Q: The target is a bacterial maltose/galactoside acetyltransferase domain-containing protein.

Target sequence: MYGIGKGCFIQQCCTFFGRGGIAIGNEVFIGPKVNLITINHDVNPENSSATYGRPIVIEDKVWIGINSTILPGVKIGYGAIVGAGSVVTKDVPAMTIVAGNPARIIKRIFPNSVPTNNHLKKHFLKELSEV

Starting minibinder: SRARALIDYIRKYGDEKASKPMKRLLNFLAKSIGLTRKEILKLLFSSEKAAIRFAKAILEIKKDSPDFYYSIESQFPEFFKHLEAAAQ

Predicted structure:
Amino acid sequence: MYGIGKGCFIQQCCTFFGRGGIAIGNEVFIGPKVNLITINHDVNPENSSATYGRPIVIEDKVWIGINSTILPGVKIGYGAIVGAGSVVTKDVPAMTIVAGNPARIIKRIFPNSVPTNNHLKKHFLKELSEV
Amino acid sequence: SRARALIDYIRKYGDEKASKPMKRLLNFLAKSIGLTRKEILKLLFSSEKAAIRFAKAILEIKKDSPDFYYSIESQFPEFFKHLEAAAQ
């Protein structure tokens, strides 16, 4: 799955080594000088010319801070924030803030309101009425 | 079955001795479909069909309130893995 969604901002001087695949969702903000790296080399010196691709997946509403590097195969979950200057080596859970090299979770993001869900209740009652 | 796996998970971690955060999650999810936590547990433990309907109803939160869905999903990843599997 390779593409970019709607409403994204990608600032200048980013490097996308995308041969392993890059998927960017909707409303993603990518700060300047961000590197998305989808290719690694074999660590065995006898095979160092061999390359391996692993896709990067950036879910909706992610914010990647300036001068961060995302390594091959990483998924950045919905609404996550990558602090400036980070090196992301592992998947980032949805609605978390990570930072550092290697990046670690520094806090979780909670929305201010819990949904009042008249639509979910109506949908559930409709599902029950069809039994 | 995937529905049985969800039921087994809830039986193990969602009973009266569940952690406070798990109890709050289950209370919220039950209320969102018009039931109490005890009513949902009774229904889920009696029917795989009911477990599937519960899972599908909860996944509608994902469509309507994705920020909230993902904030609780990241706290309870195993629960939501079972839930999403059961809904398929």
């Amino acid at each position: 799955m390779y593409g970019i969604g709607k409403g994204c901002f990608i600032q200048q001087c980013c490097t996308f080594f995308g041969r392993g695949g890059i998927a960017i969702g909707n409303e993603v903000f990518i700060g300047p000088k961000v590197n998305l790296i989808t290719i690694n080399h074999d660590v065995n010196p006898e095979n160092s010319s061999a390359t391996y691709g692993r896709p990067i997946v950036i879910e909706d509403k992610v914010w990647i801070g300036i001068n961060s590097t995302i390594l091959p195969g990483v998924k950045i979950g919905y609404g996550a924030i990558v602090g400036a200057g980070s090196v992301v080596t592992k998947d980032v859970p949805a609605m978390t803030i990570v930072a550092g090299n290697p990046a670690r979770i520094i806090k979780r993001i909670f929305p201010n309101s819990v949904p009042t869900n008249n639509h979910l209740k109506k949908h559930f009652l409709k599902e029950l009425s069809e039994v | 079955s995937r529905a049985r796996a969800l039921i087994d998970y809830i039986r193990k971690y969602g009973d009266e001795k569940a952690s406070k955060p798990m109890k709050r999650l289950l209370n919220f999810l039950a209320k969102s479909i018009g039931l109490t936590r005890k009513e949902i547990l009774k229904l889920l433990f009696s029917s795989e069909k009911a477990a599937i309907r519960f899972a599908k109803a909860i996944l509608e939160i994902k469509k309507d309130s994705p920020d909230f869905y993902y904030s609780i999903e990241s706290q309870f990843p195993e629960f939501f893995k079972h839930l999403e599997a059961a809904a398929q």

A: All structures and binding effects here are computed predictions, not measurements.

Q: The first trial is A57G. Claim: the variant and the starting design bind about equally. True or false?

A: False; the variant is predicted to bind better. The starting design has no reliable placement on the target, whereas now Gly57, in binder helix 4, just grazes target Leu120 and Phe124. Removing the methyl group may make room for those bulky residues. This becomes the running best.

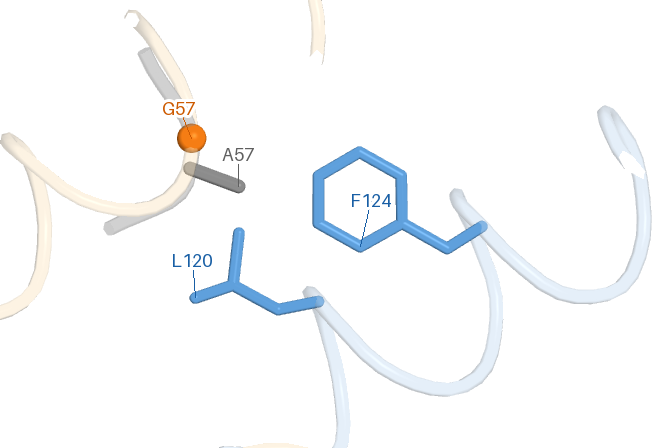
A57G near target Leu120 and Phe124, with the old binder overlaid on the new pose (old side chain gray, new orange, target residues blue). Throughout, dashed lines are the polar contacts of just the one model drawn; the text follows the consensus of the predictions, so the two can differ.

Q: Is binding better after L43H, or not?

A: No, it is predicted to be worse. Leu43, in binder helix 3, rests against target Phe124, Glu127 and Leu128; with histidine, the binder's placement becomes uncertain. A polar ring probably suits this largely greasy surface poorly. Leucine stays.

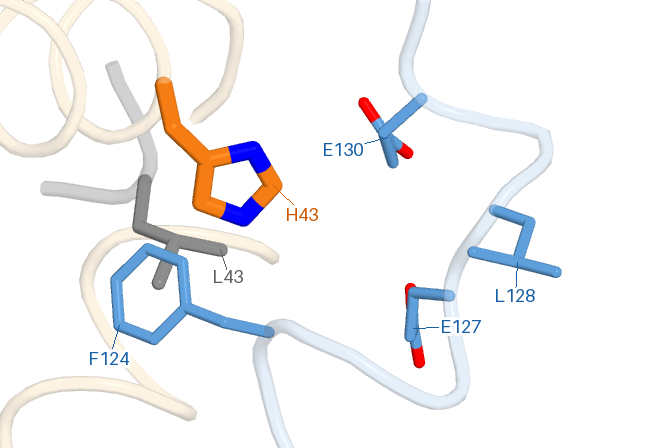
L43H with target Phe124, Glu127, Leu128 and Glu130.

Q: What is the verdict on P66I?

A: Strongly detrimental, as modelled. Pro66, in binder helix 5, lies against target Tyr78, and the isoleucine variant finds no convincing fit. Proline may both shape the local backbone and offer a compact ring to the tyrosine, so it may be hard to replace.

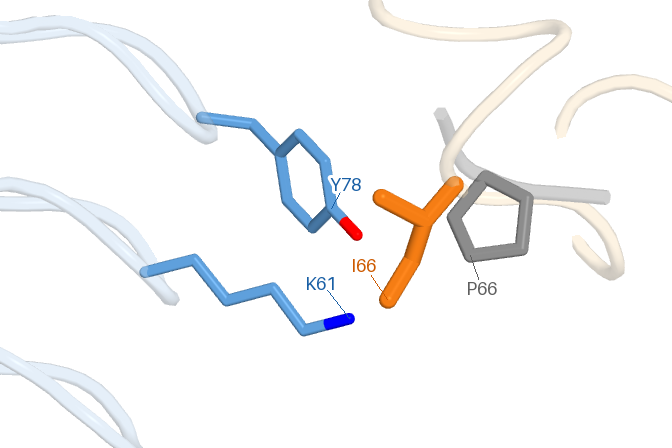
P66I overlaid on the earlier pose, with target Lys61 and Tyr78.

Q: What affinity change is expected for L35T?

A: A large predicted decrease. Leu35 reaches from a binder loop to target Phe124 and Leu125, while the threonine variant has no dependable binding arrangement. Shorter and more polar, threonine probably covers that hydrophobic pair poorly. The replacement is dropped.

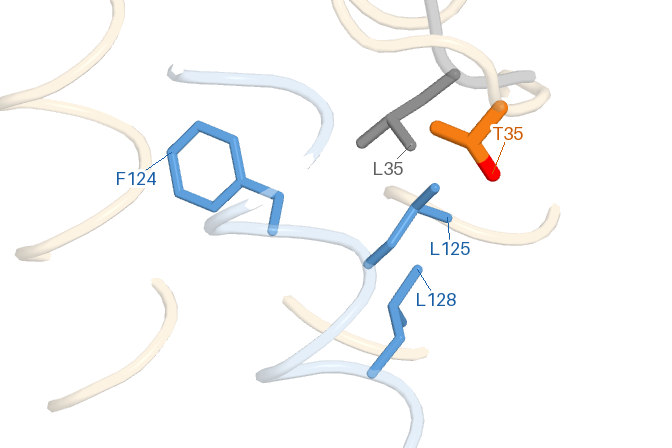
L35T overlaid on the earlier pose, with target Phe124, Leu125 and Leu128.

Q: Does R53Y reduce the binder's hold on the target?

A: Yes, the predicted hold is greatly reduced. Arg53, in binder helix 4, lies against target Glu127 and forms a salt bridge with it. Tyrosine cannot supply that positive charge, which may be why, in this sequence, the complex becomes uncertain. Arginine stays.

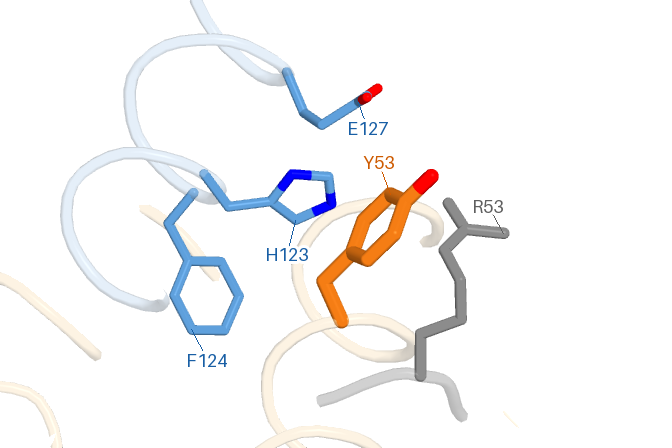
R53Y with target His123, Phe124 and Glu127.

Q: True or false: I61L+S65N+S71A would boost affinity.

A: True, predicted affinity goes up. Binder Leu61 keeps isoleucine's contact with target Leu120 and adds Asn117. In a binder loop, Asn65 only brushes target Pro115 and Asn117, where serine sat against Pro115. Binder Ala71 retains target Met95 and adds Pro111, nonpolar neighbours that plausibly suit alanine.

Hydrogen bonds also rearrange. The binder's Lys31 backbone gains one to target Thr116, and binder Asp64 one to target Asn117. Binder Ser32 loses bonds to target Pro115 and Asn117, as does binder Ser74 to target Arg108. No single replacement can be credited, and all three carry forward.

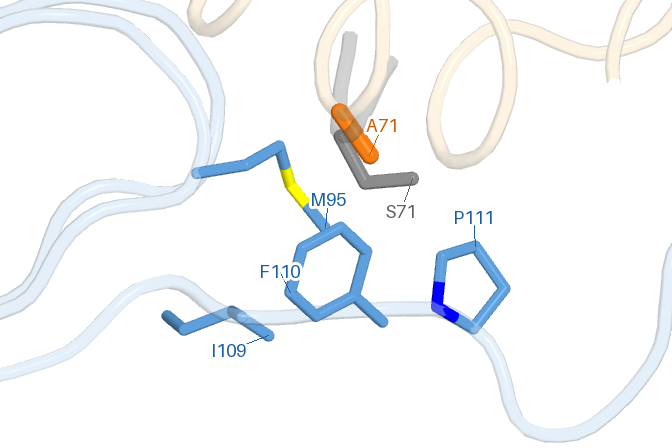
S71A with target Met95, Ile109, Phe110 and Pro111.

Q: Claim: the S32A variant and the running best bind about equally. True or false?

A: False; the variant is computed to bind better and is kept. In binder helix 2, either residue makes the same backbone-to-backbone hydrogen bond with target Asn117, so the contacts do not explain the gain. Alanine's stronger preference for helices might steady this segment.

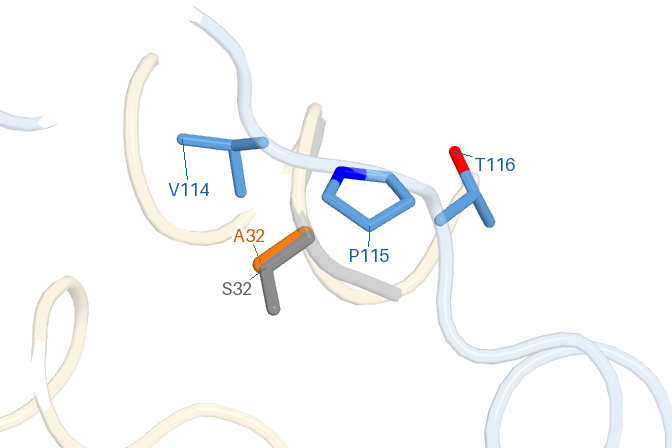
S32A with target Val114, Pro115 and Thr116.

Q: Is binding better after Y70L?

A: No, it is predicted to be far worse. Tyr70, in binder helix 5, spans target Tyr78 and Ala94, while leucine reaches only Tyr78. Binder Pro66 and Asp67 also lose their packing against target Tyr78 and Met95, respectively. New contacts with target Phe110, Pro111 and Leu120 appear elsewhere but do not compensate. The aromatic ring may help seat this helix, and it stays.

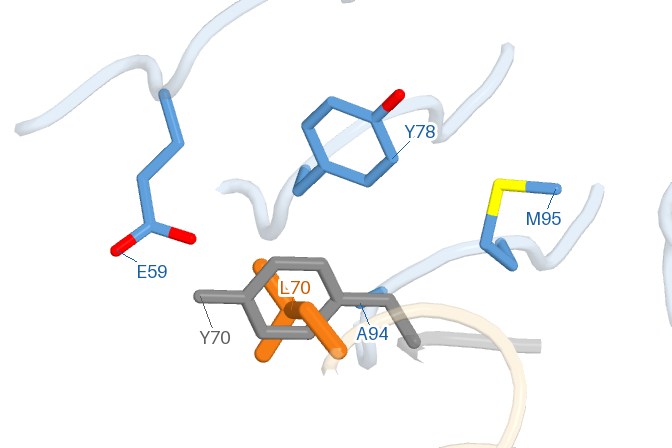
Y70L with target Glu59, Tyr78, Ala94 and Met95.

Q: What is the verdict on K42D+D64R+D67E?

A: Highly detrimental in the prediction, with no trustworthy pose remaining. In the running best, binder Lys42 touches target Leu128, and binder Asp64 hydrogen-bonds to target Asn117. Binder Asp67 forms a salt bridge with target Lys61, hydrogen-bonds to Tyr78 and touches Met95. Either charge reversal, or the longer acid at 67, could upset this arrangement. None is kept.

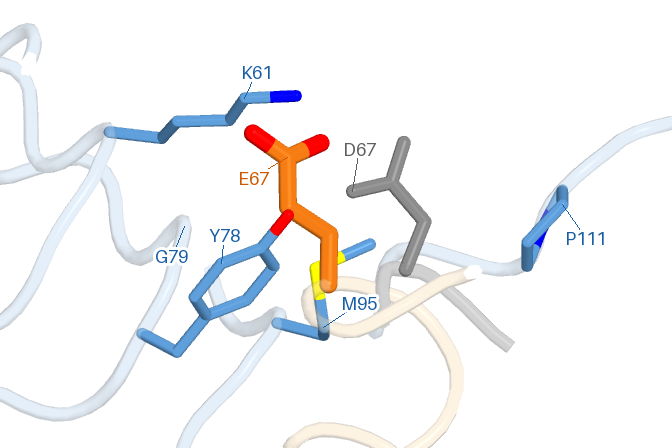
D67E overlaid on the earlier pose, with target Lys61, Tyr78, Gly79, Met95 and Pro111.

Q: What affinity change is expected for K31G+A32S+S74K?

A: A steep predicted decrease. The backbones of binder Lys31 and Ala32 bond to target Thr116 and Asn117, and binder Ser74 bonds to the backbone of target Ala94. The variant cannot be placed reliably. Glycine may loosen helix 2, serine undoes an earlier gain, and lysine may be too long for serine's site, but their shares are unknown. The running best stands.

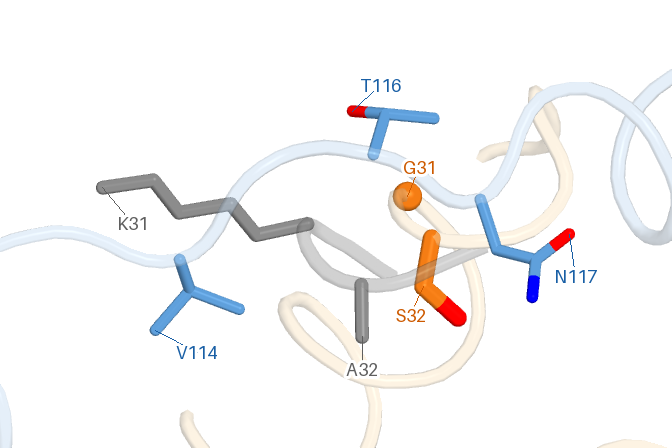
A32S and K31G overlaid on the earlier pose, with target Val114, Thr116 and Asn117.

Q: Does L35I+R53Y+I72L weaken the hold?

A: No, the modelled hold is about the same. Binder Ile35 keeps target Phe124 and Leu125 and adds Leu128. Binder Tyr53 touches target Glu127 without the salt bridge, and binder Leu72 meets target Phe110 as isoleucine did. Binder Ile33 also gains a backbone hydrogen bond with target Lys121, and binder Glu60 settles against target Leu120.

Since R53Y alone is so costly, its companions appear to compensate, suggesting the salt bridge is not always essential. The running best is unchanged.

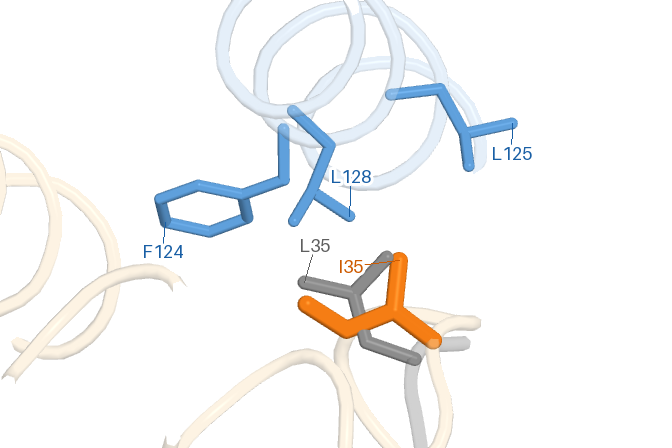
L35I with target Phe124, Leu125 and Leu128.

Q: True or false: F28Q would raise affinity.

A: True, computed affinity rises, and the replacement carries forward. Glutamine, in binder helix 2, leans on target Phe110 as phenylalanine did, while binder Asp67 loses contact with target Met95. These contacts do not account for the gain, but they suggest position 28 needs no aromatic ring.

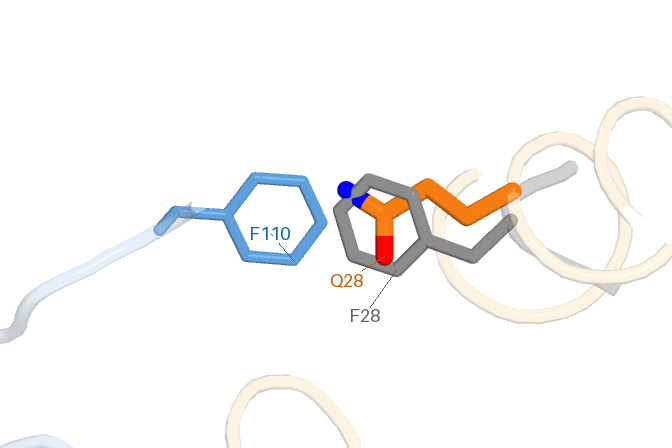
F28Q with target Phe110.

Q: Claim: the F68M variant and the running best bind about equally. True or false?

A: False; the variant is predicted to bind far worse. Phe68, in binder helix 5, contacts target Phe110 and Val114, and methionine trades Val114 for Pro111. Despite some new packing elsewhere, binder helix 2 loses its backbone bonds to target Thr116 and Asn117, and binder Ile33 leaves target Leu120. The rigid ring may hold the target's loop where helix 2 can meet it. Phenylalanine stays.

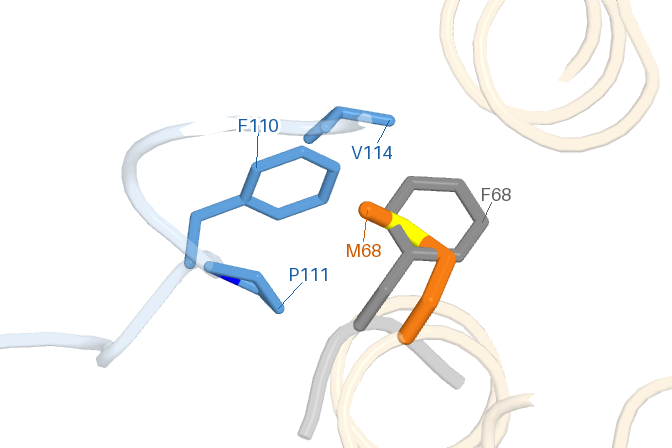
F68M with target Phe110, Pro111 and Val114.

Q: Is binding better after L43F+E60R+F68Y, or not?

A: No, it is modelled as much worse. Binder Phe43 keeps leucine's partners, and binder Arg60 presses on target Leu120, which glutamate only skimmed. Binder Tyr68 keeps target Val114 but exchanges Phe110 for Pro111. Binder Lys31, Lys42 and Ile72 lose their links to target Thr116, Val131 and Phe110, respectively. Extra bulk or tyrosine's hydroxyl may disturb the fit, though the trial isolates neither. All three are dropped.

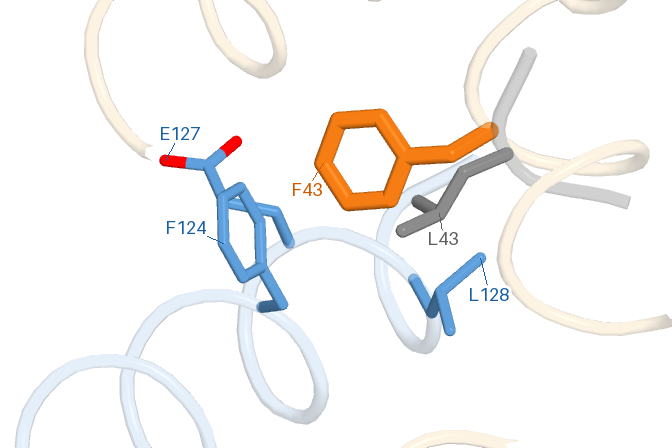
L43F with target Phe124, Glu127 and Leu128.

Q: And the verdict on I33E+P66V+F68Y?

A: Severely detrimental, by prediction, and the binder shifts position. Binder Ile33 covers target Leu120 and Phe124; glutamate gives up Phe124 and bonds to the backbones of target Leu120 and Lys121. Binder Val66 still meets target Tyr78, while binder Tyr68 swaps target Val114 for Pro115.

The bonds to target Thr116 and Asn117 disappear, binder Leu35 leaves target Leu125, and binder Arg53 approaches the similarly charged target Lys126. Putting a charge on a hydrophobic patch is one plausible cause among several. Nothing is kept.

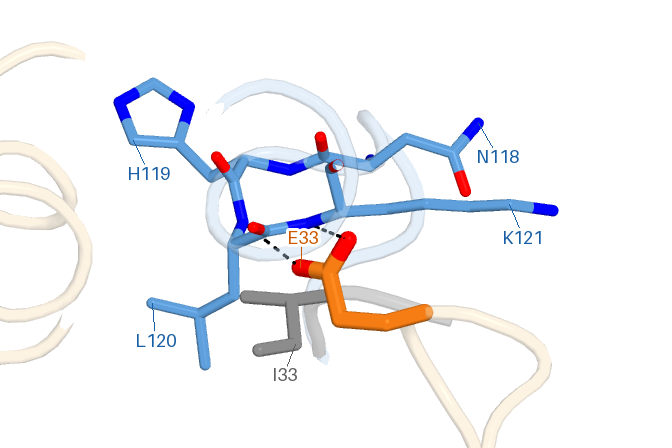
I33E with target Asn118, His119, Leu120 and Lys121, the old binder overlaid on the new pose.

Q: What affinity change is expected for Y13N?

A: None to speak of is predicted. Neither residue at this position in binder helix 1 makes lasting contact with the target, which probably explains the indifference. The running best keeps tyrosine.

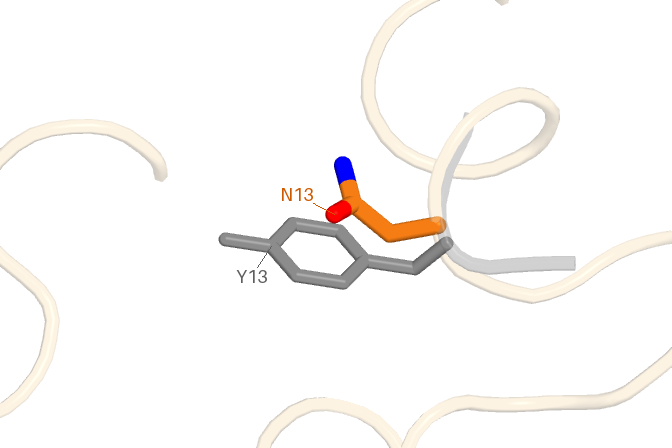
Y13N, with no target residue close enough to draw.

Q: Which design is best overall?

A: The one carrying F28Q+S32A+A57G+I61L+S65N+S71A. It is predicted to bind far better than the start, with a confidently modelled interface.

Final sequence: SRARALIDYIRKYGDEKASKPMKRLLNQLAKAIGLTRKEILKLLFSSEKAAIRFAKGILELKKDNPDFYYAIESQFPEFFKHLEAAAQ

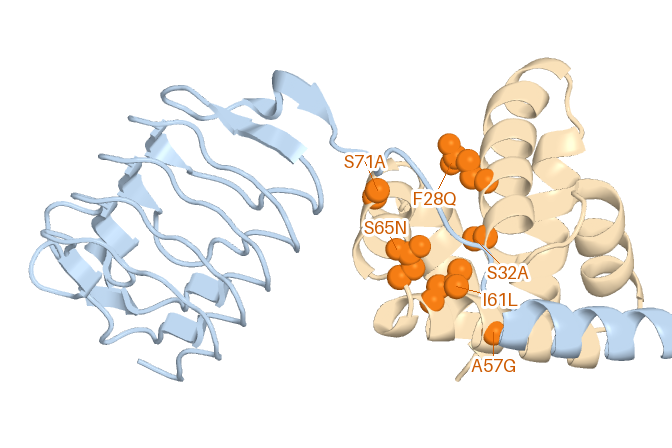
The final complex, with the target pale blue, the binder pale orange and side chains that differ from the start as orange spheres.

Q: What does this target want from a binder?

A: The predictions favor hydrophobic cover for the target helix bearing Leu120, Phe124, Leu125 and Leu128. Binder Ile33, Leu35, Leu43 and Leu61 supply it, with tiny Gly57 alongside and Arg53 pairing with target Glu127.

Along the target loop from Phe110 to Asn117, they favor binder Phe68, nonpolar Ala71 and Ile72, and glutamine over phenylalanine at 28. Hydrogen bonds come from binder Asp64 and the backbone at 31 and 32, with alanine preferred to serine at 32. Around target Lys61, Tyr78 and Ala94, they favor the rings of binder Pro66 and Tyr70, accompanied by short, polar Asp67 and Ser74.

They disfavor polar replacements at binder positions 35 and 43, losing the charge at 53 without compensation, and exchanging the rings at 66, 68 or 70 for open chains. Tyrosine at 68 and glutamate at 33 are also suspect, though they appear only in combinations.